The starting design, a 65-residue minibinder, lays its first strand alongside a strand of an LLM class flavin-dependent oxidoreductase from Kribbella solani and rests its helix against a target helix.

Target: MSSRPVELTHLSTTLVGKDHRAVEQLVQGLRPRNANPATYAAAVNAGTVDDQIRRFRELSEAGVAEVMISLPDLETLDSVAEVISAFRM

Starting binder: NSPKFRFRFIKTDENGNEVSYRIPANPDDEDEDEFVAVGKDKKATRKLAKKFLKKIRKLKEKLSQ

Predicted structure:
């Protein structure tokens, strides 16, 4: 990294659903038994496709060049295409 | 147009075996993609990689539409 300007990367666990009900179901299915639901949802950045687009747009505007998405479940890859498509136009 | 914003996906299993894949920011530049698999348990890591890459392939197909 020292050979060029710092390129900001951001590690983000990401849990995405098509709408708020889908997100709630994913949170309930993945949440550890002893974790507070709201705290867990925040920790994994649970949100709809639109929530994630907004969040990543804010990161891009803040200077982040790459997001490293930690997947809580491989099935998240089935849902993330719409989010990524917003940034590949 | 906005600057390209790129994504890397990471999956770690319960034993710390990890796979990652970087989607190229420019779809015409295939040599920007990168797959990495790291883990002490080579069998478990290969199994995770197989499942992960199957999902990545489907994602890339959807992004190509």
């Amino acid at each position: 990294m020292s050979s060029r300007p710092v390129e900001l990367t951001h590690l983000s666990t990401t849990l995405v659903g098509k709408d708020h009900r889908a997100v709630e179901q994913l949170v309930q299915g993945l949440r550890p038994r002893n974790a507070n639901p709201a705290t867990y949802a925040a920790a994994v950045n649970a949100g709809t496709v639109d929530d994630q687009i907004r969040r990543f747009r804010e990161l891009s505007e803040a200077g982040v060049a790459e997001v490293m998405i930690s997947l809580p479940d491989l099935e998240t890859l089935d849902s993330v295409a719409e989010v990524i498509s917003a940034f590949r136009m | 147009n906005s600057p390209k914003f790129r994504f890397r996906f990471i999956k770690t299993d319960e034993n710390g075996n990890e796979v990652s894949y970087r989607i190229p920011a420019n779809p015409d530049d295939e040599d920007e993609d990168e797959f990495v698999a790291v883990g002490k348990d080579k069998k478990a890591t290969r199994k995770l990689a197989k499942k992960f890459l199957k999902k990545i392939r489907k994602l890339k197909e959807k992004l190509s539409q």

Binder Arg6, Arg8 and Ile10 make backbone hydrogen bonds with the target between Ala65 and Leu71, while binder Phe5, Phe7 and Phe9 cover the adjoining hydrophobic surface. All structures and outcomes here come from computation, not measurement. Each candidate mutates the incumbent, the best binder so far, and is compared with it.

The first candidate is Pro27Leu/Phe52Met. Pro27, in a loop, grazes target Arg88, and helical Phe52 lies against target Leu74 and Leu77. The pair is predicted to bind more weakly. Leu27 now rests on Arg88, but Met52 only brushes Leu74. Thinner cover over the leucines may be the cost, though the mutations are not separated.

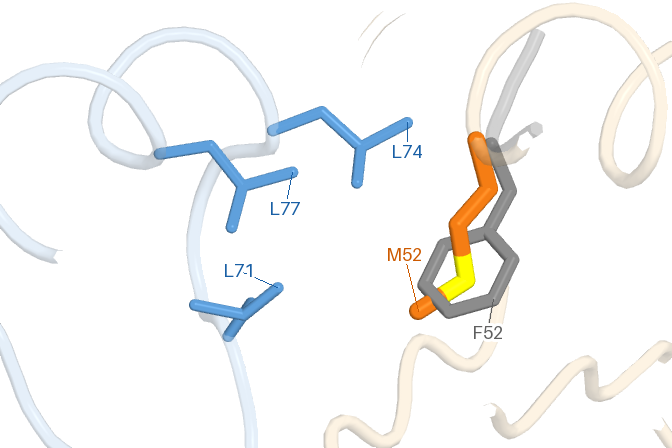
Phe52Met near target Leu71, Leu74 and Leu77, with the old side chain gray, the new one orange and target residues blue. The close-ups each come from a single predicted structure, whose polar contacts are dashed; only those that persist from model to model count as bonds in the text.

Leu48Phe/Lys55His alters two helix positions. Leu48 skims target Leu74, while Lys55 forms salt bridges with target Glu75 and Asp78. This is a far poorer predicted binder. Phe48 finds no lasting partner, and His55 touches Leu74 and Leu77 without either bridge. A short, mostly neutral histidine probably suits this acidic patch less than lysine, but Phe48 may share the blame.

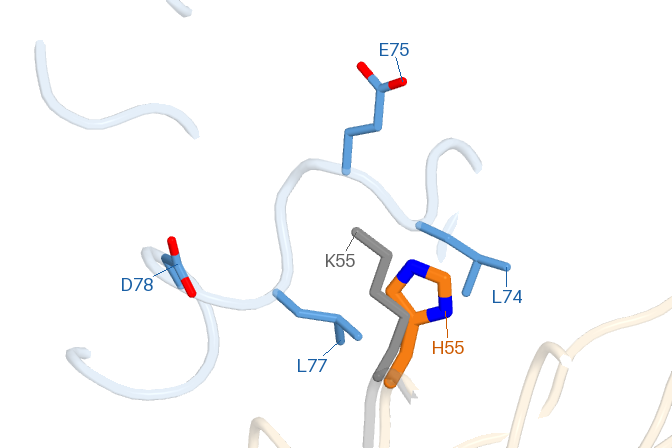
Lys55His with target Leu74, Glu75, Leu77 and Asp78.

Ser2Asn changes a loop residue that has no stable contact with the target. The mutation is expected to hurt. Asn2 finds no partner either, and although contacts shift elsewhere, they offer no clear explanation.

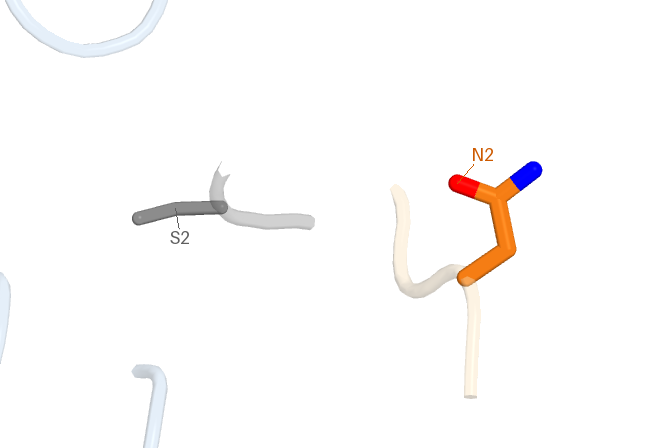
Ser2Asn, with the old binder laid onto the new pose and no target residue close enough to draw.

Ile10Val shortens a strand side chain that leans on target Met68. The candidate is predicted to bind worse. Val10 keeps the backbone bonds to target Ile69 and Leu71 but touches Ser70 instead of Met68. Isoleucine's extra carbon probably helps it reach the methionine.

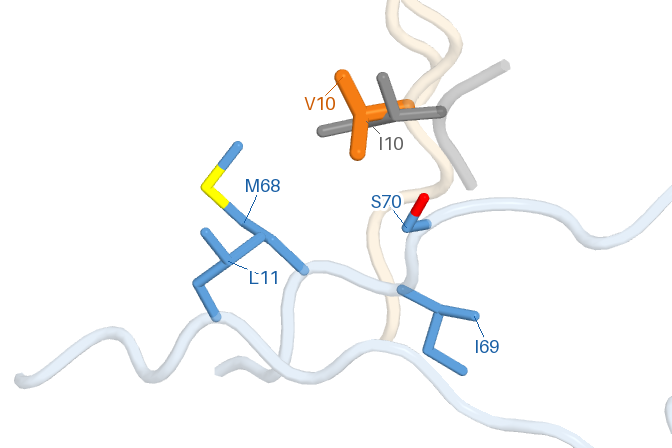
Ile10Val with target Leu11, Met68, Ile69 and Ser70.

Leu48Val revisits the helix residue at the fringe of target Leu74. The change is predicted to be damaging. Val48 loses that touch, and binder Phe9 and Lys11 shed contacts too. Valine favors helices less than leucine does, so it may unsettle the binder's local packing.

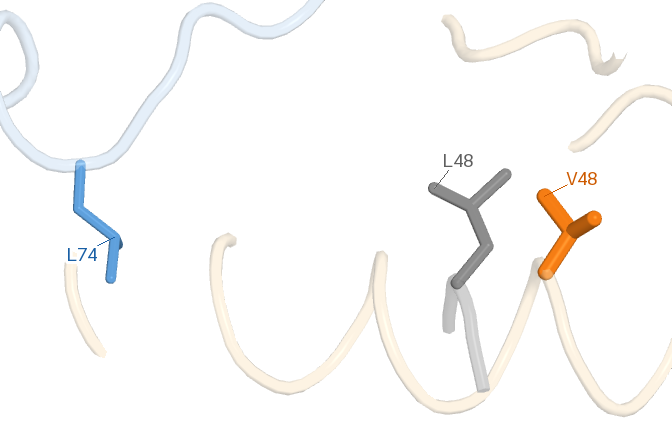
Leu48Val with target Leu74.

Arg6Lys/Phe9Trp changes the first strand twice. Arg6 lies against target Glu66, and Phe9 sits among target Ile69, Leu71, Leu77, Val80 and Ile84. Together they yield a poorer predicted binder. Lys6 preserves the arginine's contacts, whereas Trp9 trades Val80 and Ile84 for Leu74, and binder Ile10 loses its backbone bond to Leu71. The larger ring may crowd the strand pairing, although its effect is not isolated.

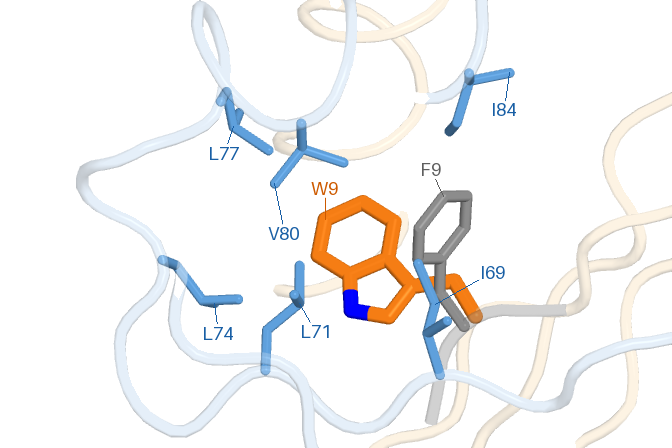
Phe9Trp with target Ile69, Leu71, Leu74, Leu77, Val80 and Ile84.

Ser2Asn/Phe9Leu combines the mutation of unengaged Ser2 with a smaller side chain in Phe9's hydrophobic pocket. It is predicted to bind more tightly and becomes the incumbent. Asn2 brushes target Ser60, Val64 and Ala65, Leu9 retains only Ile69 as a firm partner, and new salt bridges join binder Arg6 to target Glu7 and binder Lys62 to target Glu82. Since Ser2Asn alone was expected to hurt, Leu9 makes the difference in this background. Less bulk perhaps lets the binder settle more comfortably.

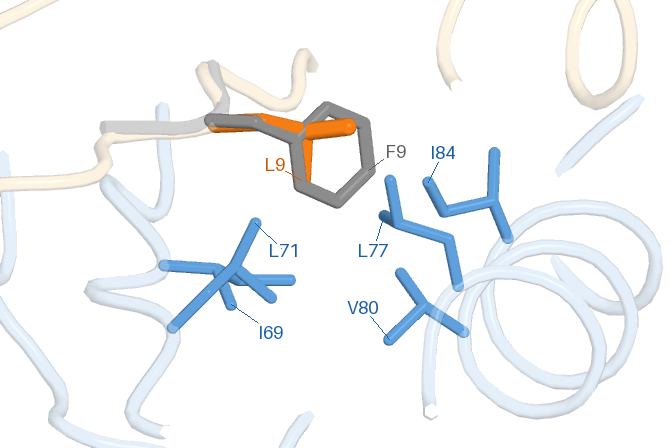
Phe9Leu with target Ile69, Leu71, Leu77, Val80 and Ile84.

Val38Thr adds a hydroxyl in the third strand, where the valine makes no sustained target contact. It is predicted to be tolerated, with no real gain, so the incumbent stays. Thr38 also sits out of the interface, and its similar branched shape likely suits the strand.

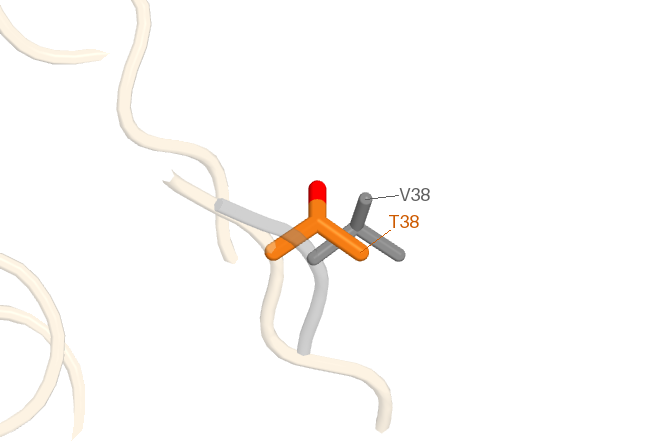
Val38Thr, with no target residue near enough to show.

Lys62His replaces a helix residue that bonds to the backbone of target Asp78, rests on Ala81 and pairs with Glu82. Predicted binding is about the same, and Lys62 is retained. His62 keeps Ala81 and hydrogen-bonds to target Ser85, which may offset the lost polar contacts.

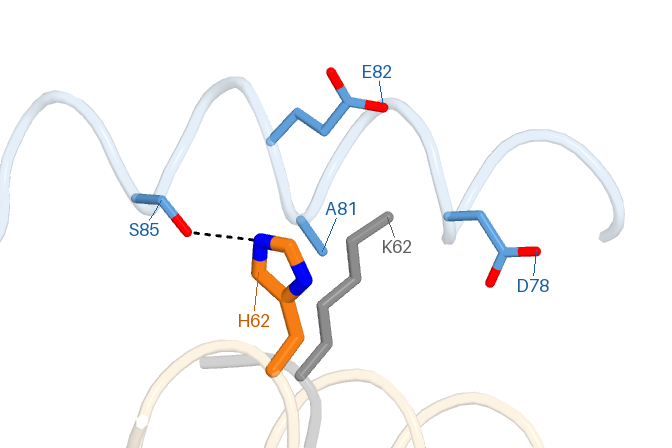
Lys62His with target Asp78, Ala81, Glu82 and Ser85.

In Lys11Asp/Ala25Leu, the strand lysine lies across target Leu71 and Leu74, while the loop alanine has no regular partner. The candidate is predicted to bind much more weakly. The pose shifts, Asp11 only grazes Leu71, and Leu25 skims target Ile84, Phe87 and Arg88. Aspartate lacks lysine's long hydrocarbon stem and brings negative charge toward an acidic region, a plausible cause, though Leu25 may contribute.

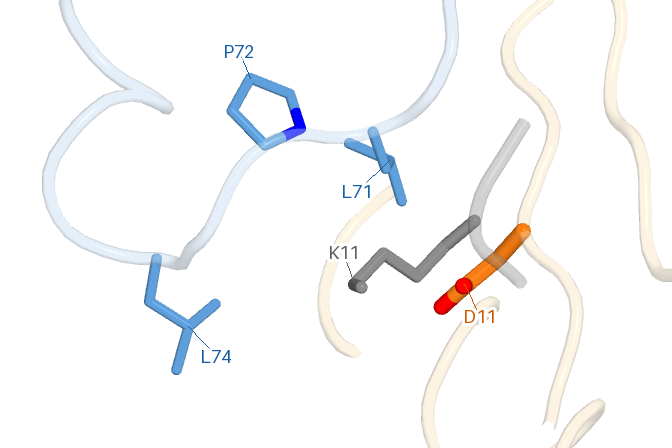
Lys11Asp with target Leu71, Pro72 and Leu74.

Asp33Tyr mutates a loop residue with no persistent hold on the target. It is predicted to be advantageous and is carried forward. Tyr33 lightly touches target Arg88, while binder Leu9 gains target Ile84 and binder Leu59 gains target Leu77. The direct contact is slight, so improved seating may matter as much as the ring's reach.

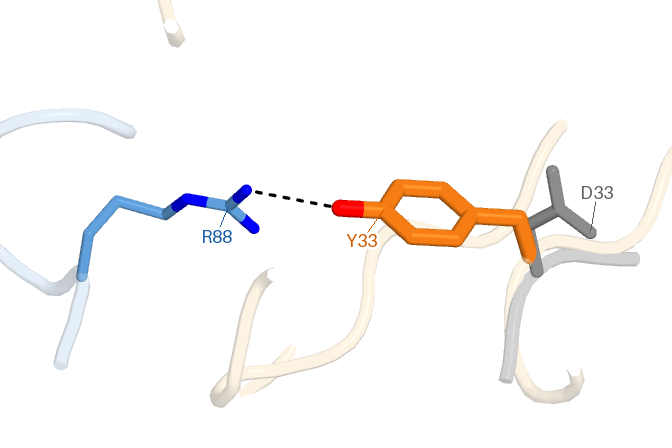
Asp33Tyr with target Arg88.

Lys11Ile/Asn26Trp returns to the lysine on target Leu71 and Leu74 and enlarges a loop residue now resting on target Met89. The pair is expected to hurt badly. Ile11 keeps both leucines, but Trp26 merely brushes Arg88 and Met89, and binder Pro27 leaves Arg88. The indole may disturb the loop, or the lysine's charge may be missed; this candidate cannot distinguish them.

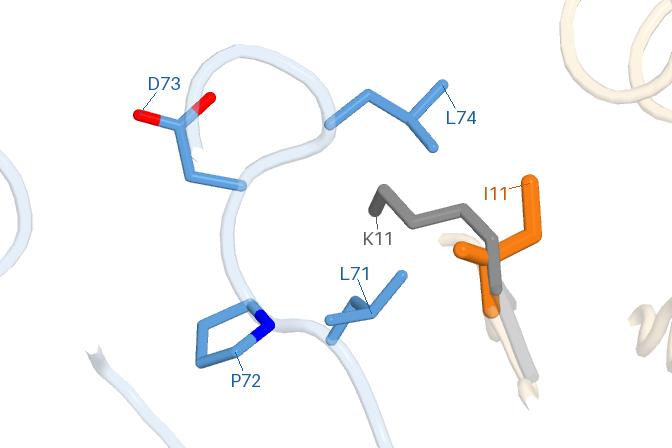
Lys11Ile with target Leu71, Pro72, Asp73 and Leu74.

Next comes Ala25Asn/Leu63Phe. Ala25 by now shares a backbone hydrogen bond with target Met89, and helical Leu63 nestles against target Ala81, Ile84, Ser85 and Arg88. This one is predicted to bind far worse. Asn25 loses the bond, and Phe63 keeps only Ala81 and Ile84. Either a displaced loop or an ill-fitting ring could be responsible.

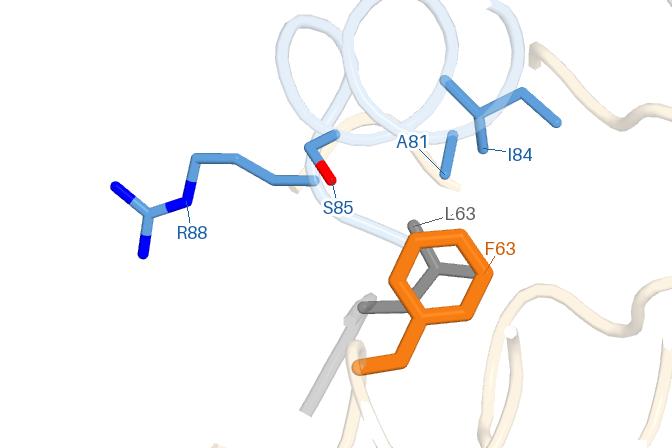
Leu63Phe with target Ala81, Ile84, Ser85 and Arg88.

Asn26Asp puts a charge on the loop residue touching target Met89. It is expected neither to help nor to hurt, and the incumbent stands. Asp26 gives up the contact, which suggests that it contributes little.

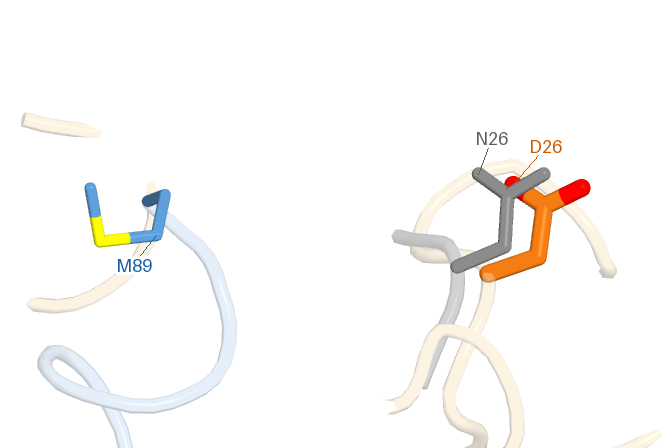
Asn26Asp with target Met89.

Leu9Asp changes the strand residue now enclosed by target Ile69, Val80 and Ile84. It is predicted to be severely damaging. No reliable binding arrangement emerges, probably because burying a carboxylate among hydrocarbons strips its water without supplying a partner.

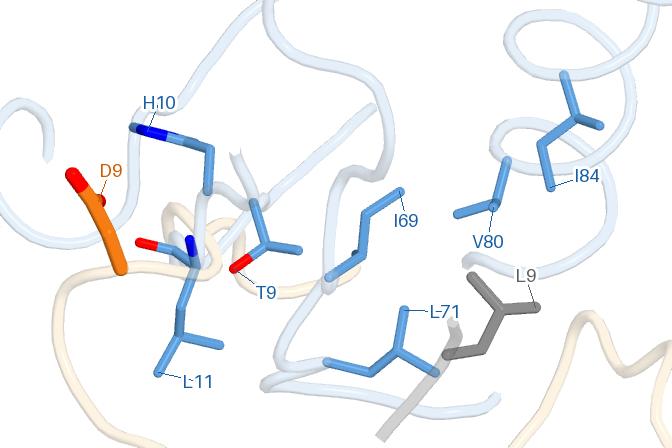
Leu9Asp laid onto the earlier design's pose, with target Thr9, His10, Leu11, Ile69, Leu71, Val80 and Ile84.

Phe5Met acts just before the first strand, where the ring touches target Phe56, Ser60, Val64, Ala65, Val67 and Phe87. The result is a better predicted binder and the new incumbent. Met5 relinquishes Val64 and Ala65 but adds a backbone hydrogen bond with Phe87. Binder Asn2 now reaches Phe87 and bonds to target Arg57 and the backbone of Ala86. A flexible side chain seemingly lets the binder's N-terminus tuck in.

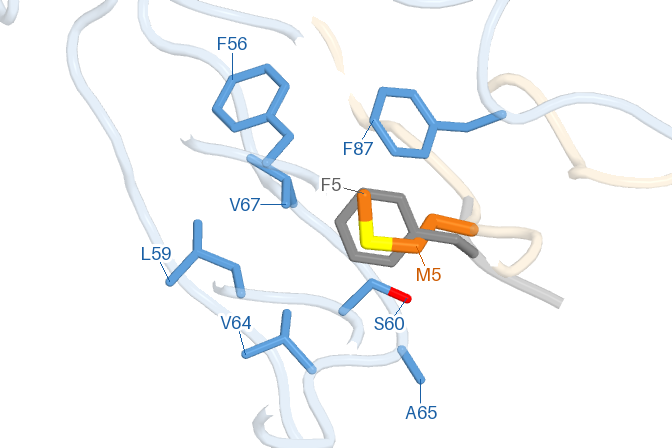
Phe5Met with target Phe56, Leu59, Ser60, Val64, Ala65, Val67 and Phe87.

The best design overall is thus Ser2Asn/Phe5Met/Phe9Leu/Asp33Tyr, predicted to bind far better than the start. Its interface is confidently modelled, with Tyr33 now hydrogen-bonded to target Arg88.

Final binder: NNPKMRFRLIKTDENGNEVSYRIPANPDDEDEYEFVAVGKDKKATRKLAKKFLKKIRKLKEKLSQ

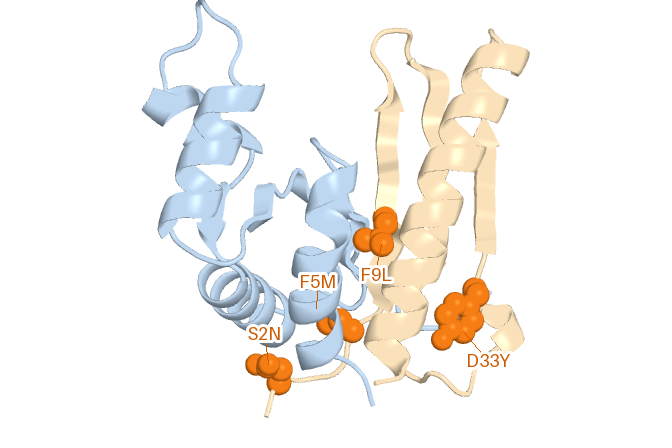
The final complex, with the target pale blue, the binder pale orange and side chains that differ from the start as orange spheres.

For this target, the predictions favor a strand paired through binder positions 6, 8 and 10, with hydrophobic side chains of the right size along it: methionine at 5, leucine at 9 and isoleucine at 10. Phe7, never varied, covers the same target surface as its neighbors Met5 and Leu9. Tyrosine at 33 is favored beside target Arg88, and asparagine at 2 only in company with the other retained mutations. Leucine is preferred at 48, while positions 26, 38 and 62 tolerate conservative or polar swaps.

On the less certain evidence of paired mutations, the predictions also favor keeping Lys11 and Phe52 over the target's leucines, Lys55 by its acidic patch, a small Ala25, and Leu63 against its helix. They argue most clearly against aspartate at 9, and give no support to added bulk at 9, 25, 26, 48 or 63.